The target is the transcription repressor NadR: MTQQTAPQETTYSTEERRREIVRLLKQANAPLTGTTLADHFGVSRQVIVQDIAVLRAAGEEIHASPRGYYMHPPGRTVWRSVVAVRHTPEQTEDELLALVDVGVEVVDVIVEHPIYGELRGNLHIASRADVAQFMQQLRETKAHLLSELTDGLHLHTLEARTNEALVRAREVLREKGYLVE

The starting design is a 93-residue minibinder: SPPINIEIVDVVQHSDNASSIVFDLSDGRRIVADVIKNSSGGWELLILPKGDRPIVLRIKKEINPDRAAHLVLIFMAGSSSGKIRRRYRLRRR

In silico complex, binder last:
Amino acid sequence: MTQQTAPQETTYSTEERRREIVRLLKQANAPLTGTTLADHFGVSRQVIVQDIAVLRAAGEEIHASPRGYYMHPPGRTVWRSVVAVRHTPEQTEDELLALVDVGVEVVDVIVEHPIYGELRGNLHIASRADVAQFMQQLRETKAHLLSELTDGLHLHTLEARTNEALVRAREVLREKGYLVE
Amino acid sequence: SPPINIEIVDVVQHSDNASSIVFDLSDGRRIVADVIKNSSGGWELLILPKGDRPIVLRIKKEINPDRAAHLVLIFMAGSSSGKIRRRYRLRRR
């Protein structure tokens, strides 16, 4: 039976759009920005943000990073370690650059809050470009570092492709006087 | 300088586990945030300042609109001492 309807190449129902977001993220070899997704579907960025929120609440493993949204490829092995550090807000860029330069990703920052317990901020900083974008975002939004709540004491989850990179990360932090042991 | 206060202007509930909230800060900034209960049971606040890069905060406790406002004050104003005011009705979509 020959189909008689016109194509709907740029019009999606909300349900169709959300399924397509998941498909695009699974196929992507790099994070996709909210702007890229919004342009693709012909909707506002706010609509995409709401879609991602609903998808994540429904159990989709969608992650947010400075470079956009992504889903992890299955079966990839990463080494992971948690480090405790203390430094001033002015030393933040130096810390982050040192970490990415030895090949680790700074996944998050974690502080202990007297009301909320573990307060975690996602970072997903893996390159010098990511550090620059993070520092610019802080300046533009006038946002404050979570570590300011704890006089500079905070944890980072670090990920790397090798354990050697994690060892080097600790060594660099120790050399700079940031590592809390 | 005077503390920054926050007003909850709009709350839209998308599901039992996802809502969007609009805040006005007393310094003129408008903040749009999403609250999500993730599949592992934790709660996330996604803050969308200007630009395409969401800021994500996570805690184990439920994030109702008042807690979202408090977290926004901590992160965007550097102080939890600001007053929280409400001018909204809960809406569902």
């Amino acid at each position: 039976m020959t189909q008689q309807t016109a194509p709907q190449e740029t019009t999606y129902s909300t349900e169709e759009r959300r399924r397509e977001i998941v498909r695009l993220l699974k196929q992507a070899n790099a994070p996709l920005t909210g702007t890229t997704l919004a342009d693709h579907f012909g909707v506002s960025r706010q609509v995409i943000v709401q879609d991602i929120a609903v998808l994540r609440a429904a159990g989709e493993e969608i992650h947010a990073s400075p470079r956009g949204y992504y889903m992890h490829p299955p079966g990839r092995t990463v080494w992971r370690s948690v480090v405790a550090v203390r430094h001033t807000p002015e030393q933040t860029e130096d810390e982050l650059l040192a970490l990415v330069d030895v090949g680790v990703e700074v996944v998050d920052v974690i502080v202990e809050h007297p009301i909320y317990g573990e307060l975690r901020g996602n970072l997903h900083i893996a390159s010098r470009a990511d550090v620059a974008q993070f520092m610019q975002q802080l300046r533009e939004t006038k946002a404050h570092l979570l570590s300011e709540l704890t006089d500079g004491l905070h944890l980072h989850t670090l990920e790397a492709r090798t354990n050697e990179a994690l060892v080097r990360a600790r060594e660099v932090l120790r050399e700079k006087g940031y590592l809390v042991e | 300088s005077p503390p920054i206060n926050i007003e909850i202007v709009d709350v839209v509930q998308h599901s039992d586990n996802a809502s969007s909230i609009v805040f006005d800060l007393s310094d003129g900034r408008r903040i749009v945030a999403d609250v999500i209960k993730n599949s592992s049971g934790g709660w996330e606040l996604l803050i969308l300042p200007k630009g395409d890069r969401p800021i994500v905060l996570r805690i184990k406790k439920e994030i109702n609109p008042d807690r979202a406002a408090h977290l926004v004050l901590i992160f965007m104003a550097g102080s939890s001492s600001g007053k929280i005011r409400r001018r909204y009705r809960l809406r569902r979509r």

The binder's fifth strand pairs with a target strand through backbone hydrogen bonds to Arg120 and Asn122. Its helix lies against the target's Tyr116, the loop from Thr141 to His144, and Leu149, while its sheet faces the target helix bearing Arg45, Val49, Ala53 and Arg56. Every structure and outcome here is a computed view of the interface, not a laboratory measurement.

The first mutant, V56N with A77H, is predicted to bind less tightly than the start, which remains the working design. Val56 packs against the target's Asn122 and pairs with its backbone, while Ala77 only grazes target His144. The mutant cannot be placed reliably. Asparagine may suit a paired strand less well than valine, but either edit could be responsible.

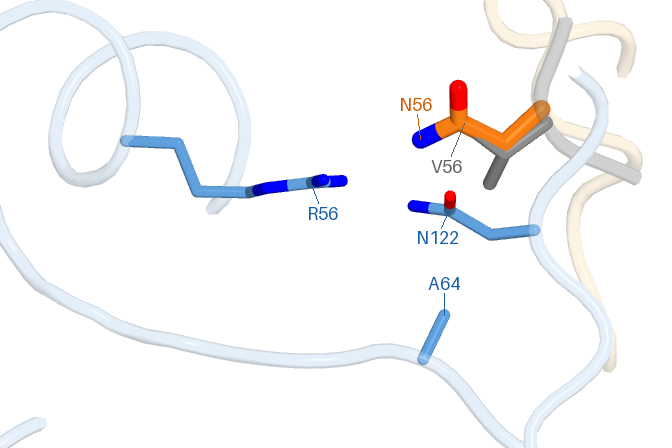
V56N, with the old side chain gray, the new one orange, and target Arg56, Ala64 and Asn122 blue. In every panel, a dashed line is a polar contact in that particular model; the description keeps to bonds found in a majority of the models.

Should K61I and F75L be made together, predicted recognition deteriorates sharply, and both are dropped. Lys61 hydrogen-bonds to the target's Ile115 backbone and rests on its Tyr116; Phe75 meets target Ala143 and pairs with the His144 backbone. Without a trustworthy structure for the mutant, the loss cannot be assigned to either site.

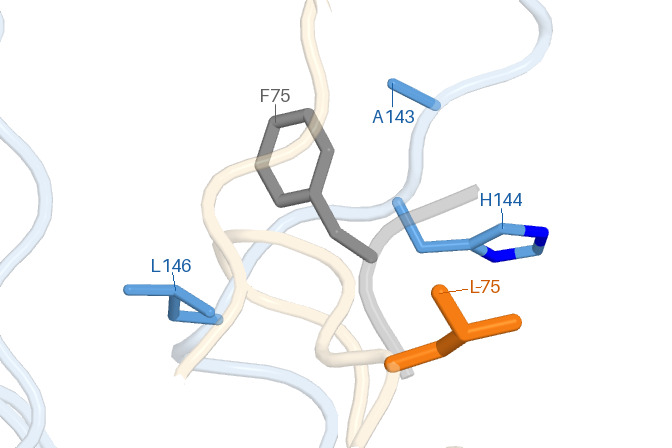
F75L, laid onto the earlier design's pose, with target Ala143, His144 and Leu146.

With I36Q and E44Q, the modelled grip neither tightens nor loosens, and neither edit is kept. Ile36 packs against target Ala53, Arg56 and Ala57, and Glu44 forms a salt bridge with that arginine. The glutamines merely brush this helix, suggesting that the original contacts contribute little here.

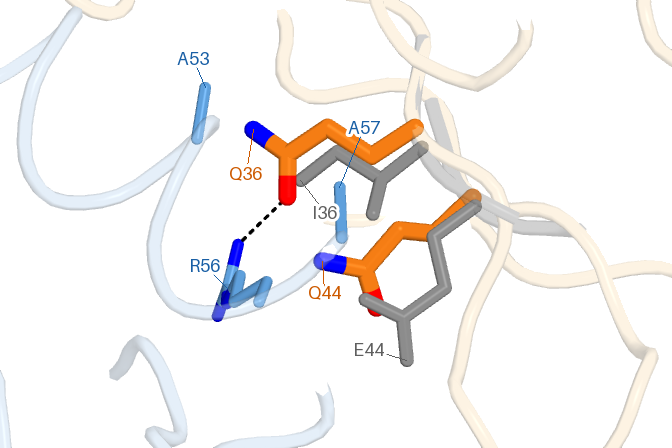
I36Q and E44Q with target Ala53, Arg56 and Ala57.

E44Y with M76W makes for a far worse predicted binder and is discarded. The edits remove the charge that pairs with target Arg56 and enlarge the side chain against target Thr141. No dependable placement emerges. Since the previous mutant tolerates losing that charge, aromatic bulk at one or both positions is the likelier problem.

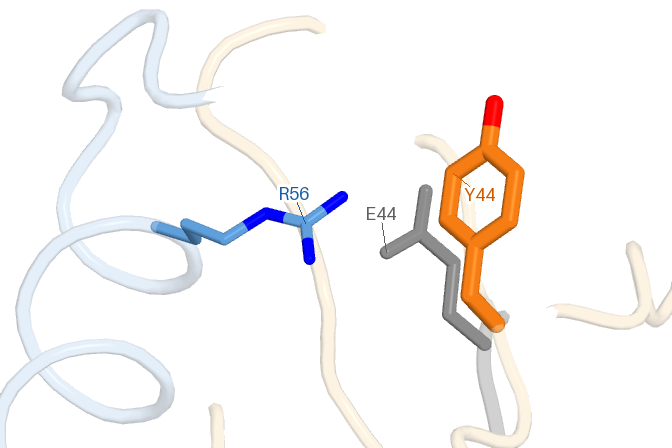
E44Y, laid onto the earlier design's pose, with target Arg56.

The F75M mutant is expected to bind more tightly, and becomes the working design. Met75 keeps the backbone bond to target His144 but packs against Leu146 instead of Ala143. The binder's Met76 picks up Ala143, while its Ile74 leaves target His113. A flexible hydrophobic chain may reach the leucine more easily than a rigid ring.

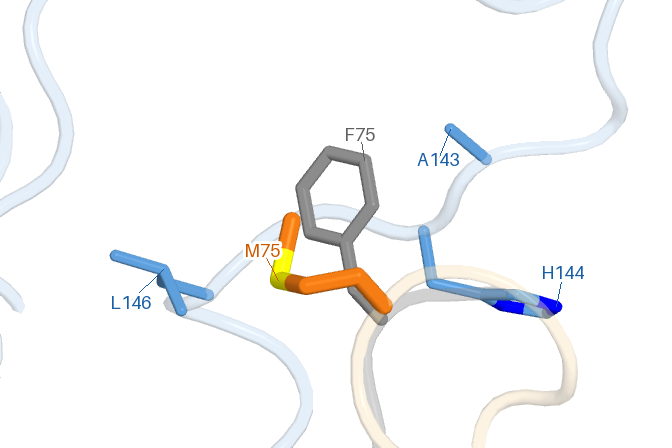
F75M with target Ala143, His144 and Leu146.

The P49L mutant is predicted to bind about as tightly as the working design, so proline stays. Leucine retains the contact with target Thr141 and adds Gln137, but the binder's Met76 loses its packing against Thr141 and Ala143. Gains and losses may simply cancel.

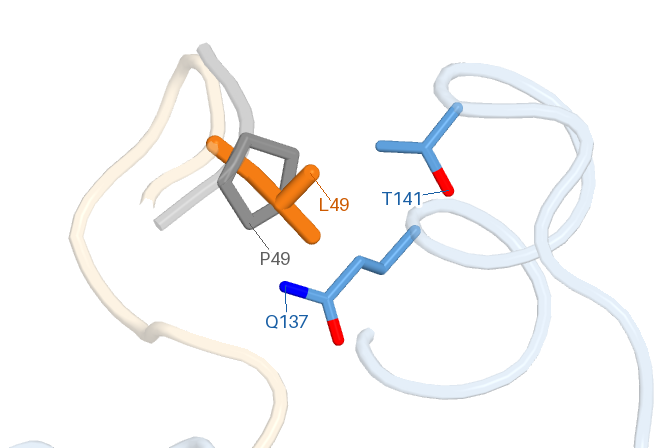
P49L with target Gln137 and Thr141.

Should H70K be made, computed recognition deteriorates, and histidine is retained. His70 both packs against and hydrogen-bonds to target Tyr116, whereas lysine only packs. The binder's Ile59 also loses that tyrosine, although its Ile74 gains it. The histidine ring probably positions a hydrogen bond that lysine does not reproduce.

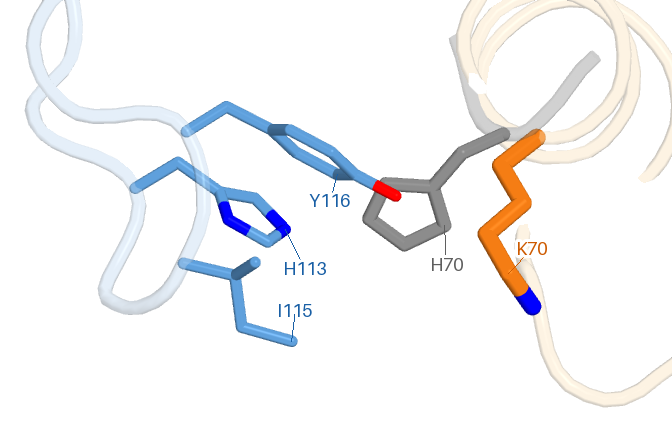
H70K with target His113, Ile115 and Tyr116.

With R58V, the predicted grip tightens, and the edit is carried forward. Valine preserves the backbone pairing with target Arg120 and adds packing against it. Valine favors strands, and it removes a positive charge that, in the starting design, lies near target Arg56 and Arg120; both effects plausibly help. Elsewhere, the binder's Asp34 gains a salt bridge to target Arg45 as some loop contacts disappear.

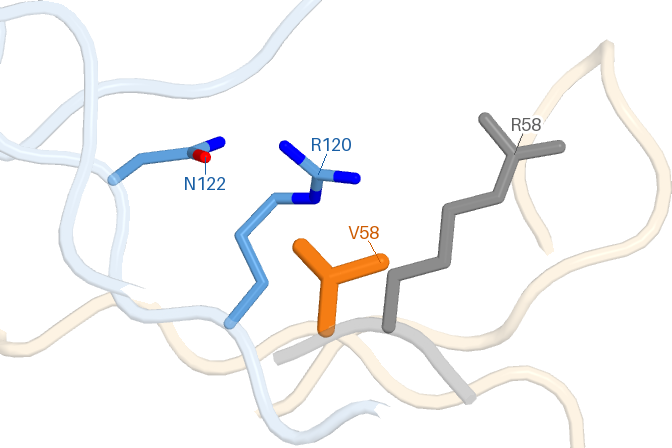
R58V with target Arg120 and Asn122.

L48Y with R67T makes for a better predicted binder, and both join the working design. Leu48 touches target Thr141, whereas Tyr48 lies against target Arg45, where an aromatic ring could favor the cationic group. On the binder's helix, Thr67 contacts target Tyr116 just as arginine did. The tyrosine offers the more visible explanation, but neither edit is tested alone.

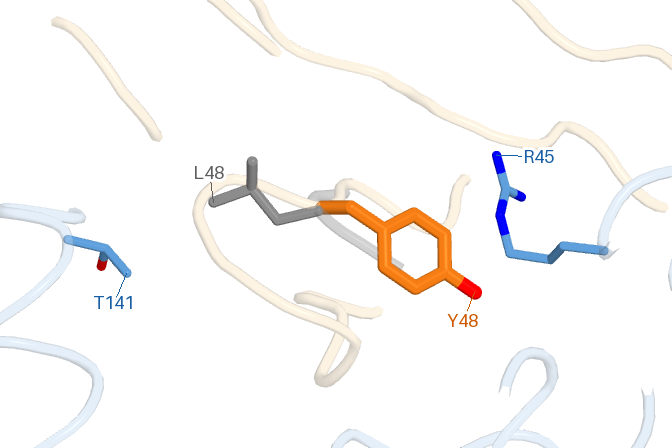
L48Y with target Arg45 and Thr141.

The H14Y mutant is expected to bind about as well as the working design and is not adopted. On the binder's first strand, either ring covers target Gln46, Val49 and Gln50. The larger one finds no new partner, and neighboring Ser15 loses its hydrogen bond to that Gln50 without evident cost.

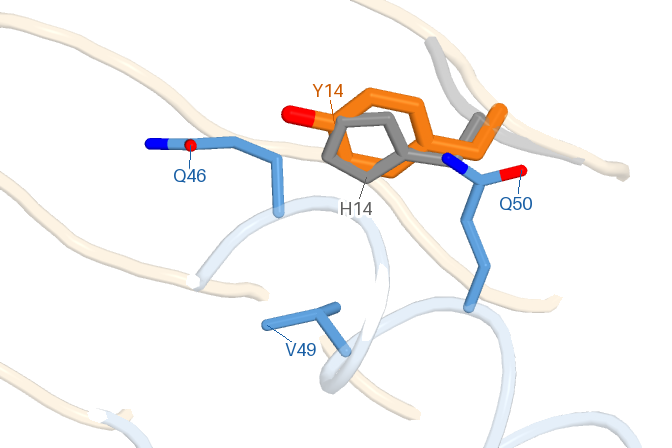
H14Y with target Gln46, Val49 and Gln50.

The R53Y mutant binds about as tightly in the prediction, so arginine remains in this binder loop. Arg53 hydrogen-bonds to target Gln133 and, through its backbone, to Gln137. Tyrosine instead settles against the target's Thr33, Pro66 and Arg67, apparently an even exchange of polar contacts for packing.

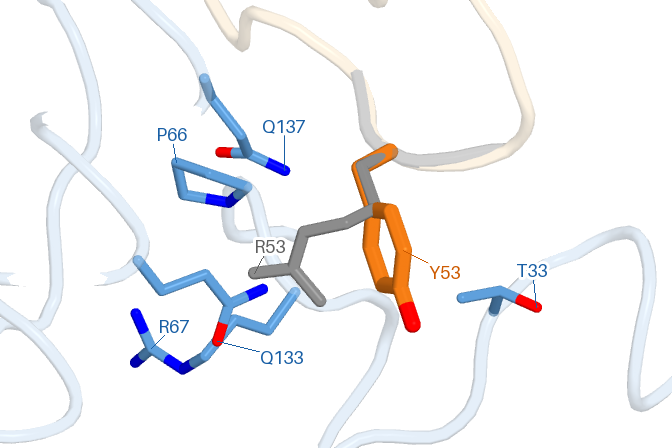
R53Y with target Thr33, Pro66, Arg67, Gln133 and Gln137.

Should V56N and I59R be combined, modelled recognition deteriorates, and neither is kept. Asn56 still touches target Asn122, but gives up valine's backbone pairing there and its packing against Ala64, Ser65 and Pro66. Arg59 keeps target Leu119 while trading isoleucine's packing on Tyr116 for a hydrogen bond to its backbone. Both mutants containing V56N fare worse, which casts suspicion on it without isolating it.

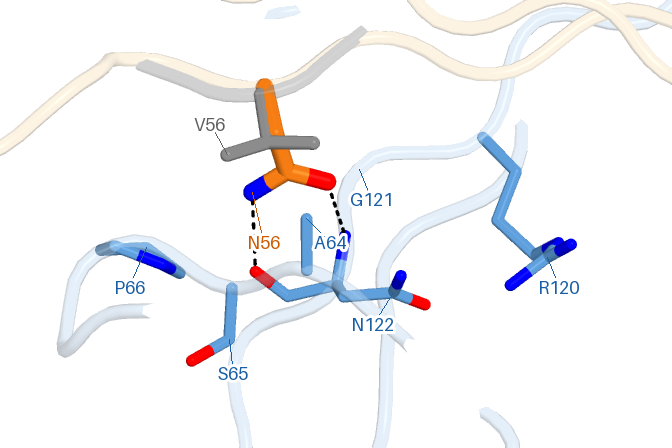
V56N with target Ala64, Ser65, Pro66, Arg120, Gly121 and Asn122.

With V58I, the computed grip is essentially unchanged, and valine stays. Isoleucine makes the same backbone bond and packing with target Arg120, though the binder's Gly78 loses a hydrogen bond to target His144. Either beta-branched side chain seems to suit this strand.

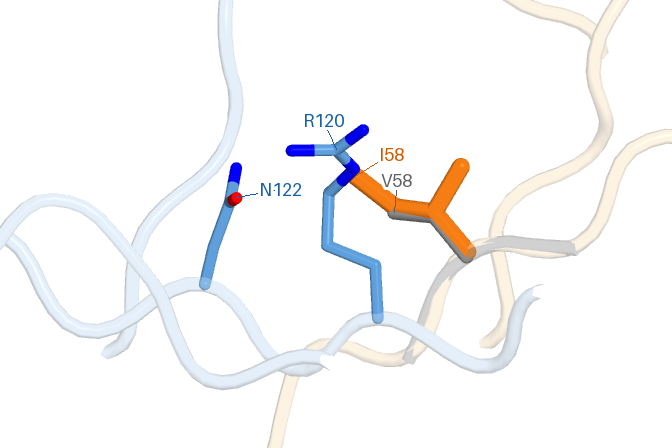
V58I with target Arg120 and Asn122.

I36L makes for a binder of similar predicted strength and is set aside. Leucine keeps isoleucine's contacts with target Val49 and Ala53 but loses Tyr69. Together with the earlier glutamine, this suggests a tolerant position on the binder's third strand.

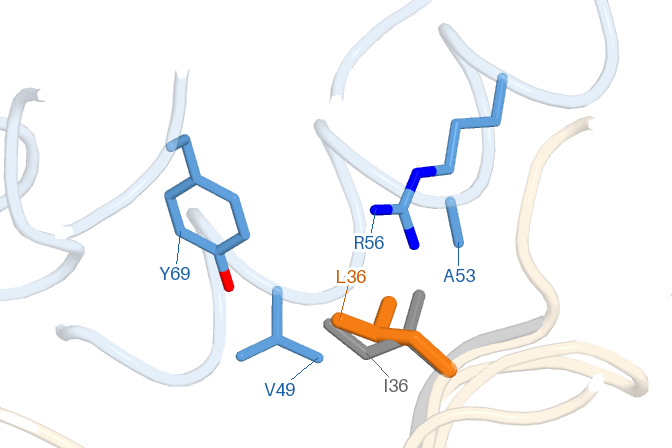
I36L with target Val49, Ala53, Arg56 and Tyr69.

The R53N mutant is expected to bind about as well as the working design, which is again retained. Asparagine keeps the backbone bond to target Gln137 and replaces the Gln133 contacts with a hydrogen bond to the target's Pro66 backbone. This loop position appears to find partners for quite different side chains.

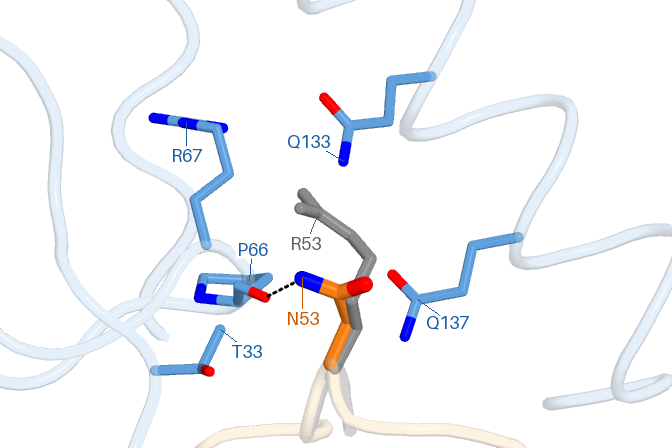
R53N with target Thr33, Pro66, Arg67, Gln133 and Gln137.

The best design overall carries L48Y, R58V, R67T and F75M, has a confidently modelled interface, and is predicted to bind far better than the start: SPPINIEIVDVVQHSDNASSIVFDLSDGRRIVADVIKNSSGGWELLIYPKGDRPIVLVIKKEINPDTAAHLVLIMMAGSSSGKIRRRYRLRRR

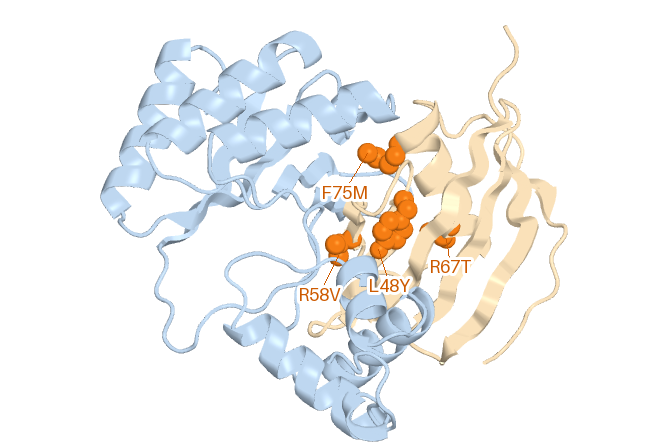
The final complex, with the target pale blue, the binder pale orange, and side chains that differ from the start as orange spheres.

Against NadR, the predictions favor a binder strand paired with target Arg120 and Asn122 and bearing beta-branched, hydrophobic side chains: valine or isoleucine rather than arginine at 58, and probably Val56 and Ile59. On the binder's helix they favor His70 hydrogen-bonded to target Tyr116, and Met75 reaching target Leu146 while its backbone holds His144. The binder's Tyr48, against target Arg45, and its Thr67 are supported only as a pair.

Binder positions 14, 36, 49 and 53 accept the replacements tried without predicted gain, as does glutamine at 44 alongside I36Q. The predictions argue against lysine at 70 and against V56N with either A77H or I59R. They argue most strongly against K61I with F75L and E44Y with M76W, although each edit's share of those losses remains unresolved.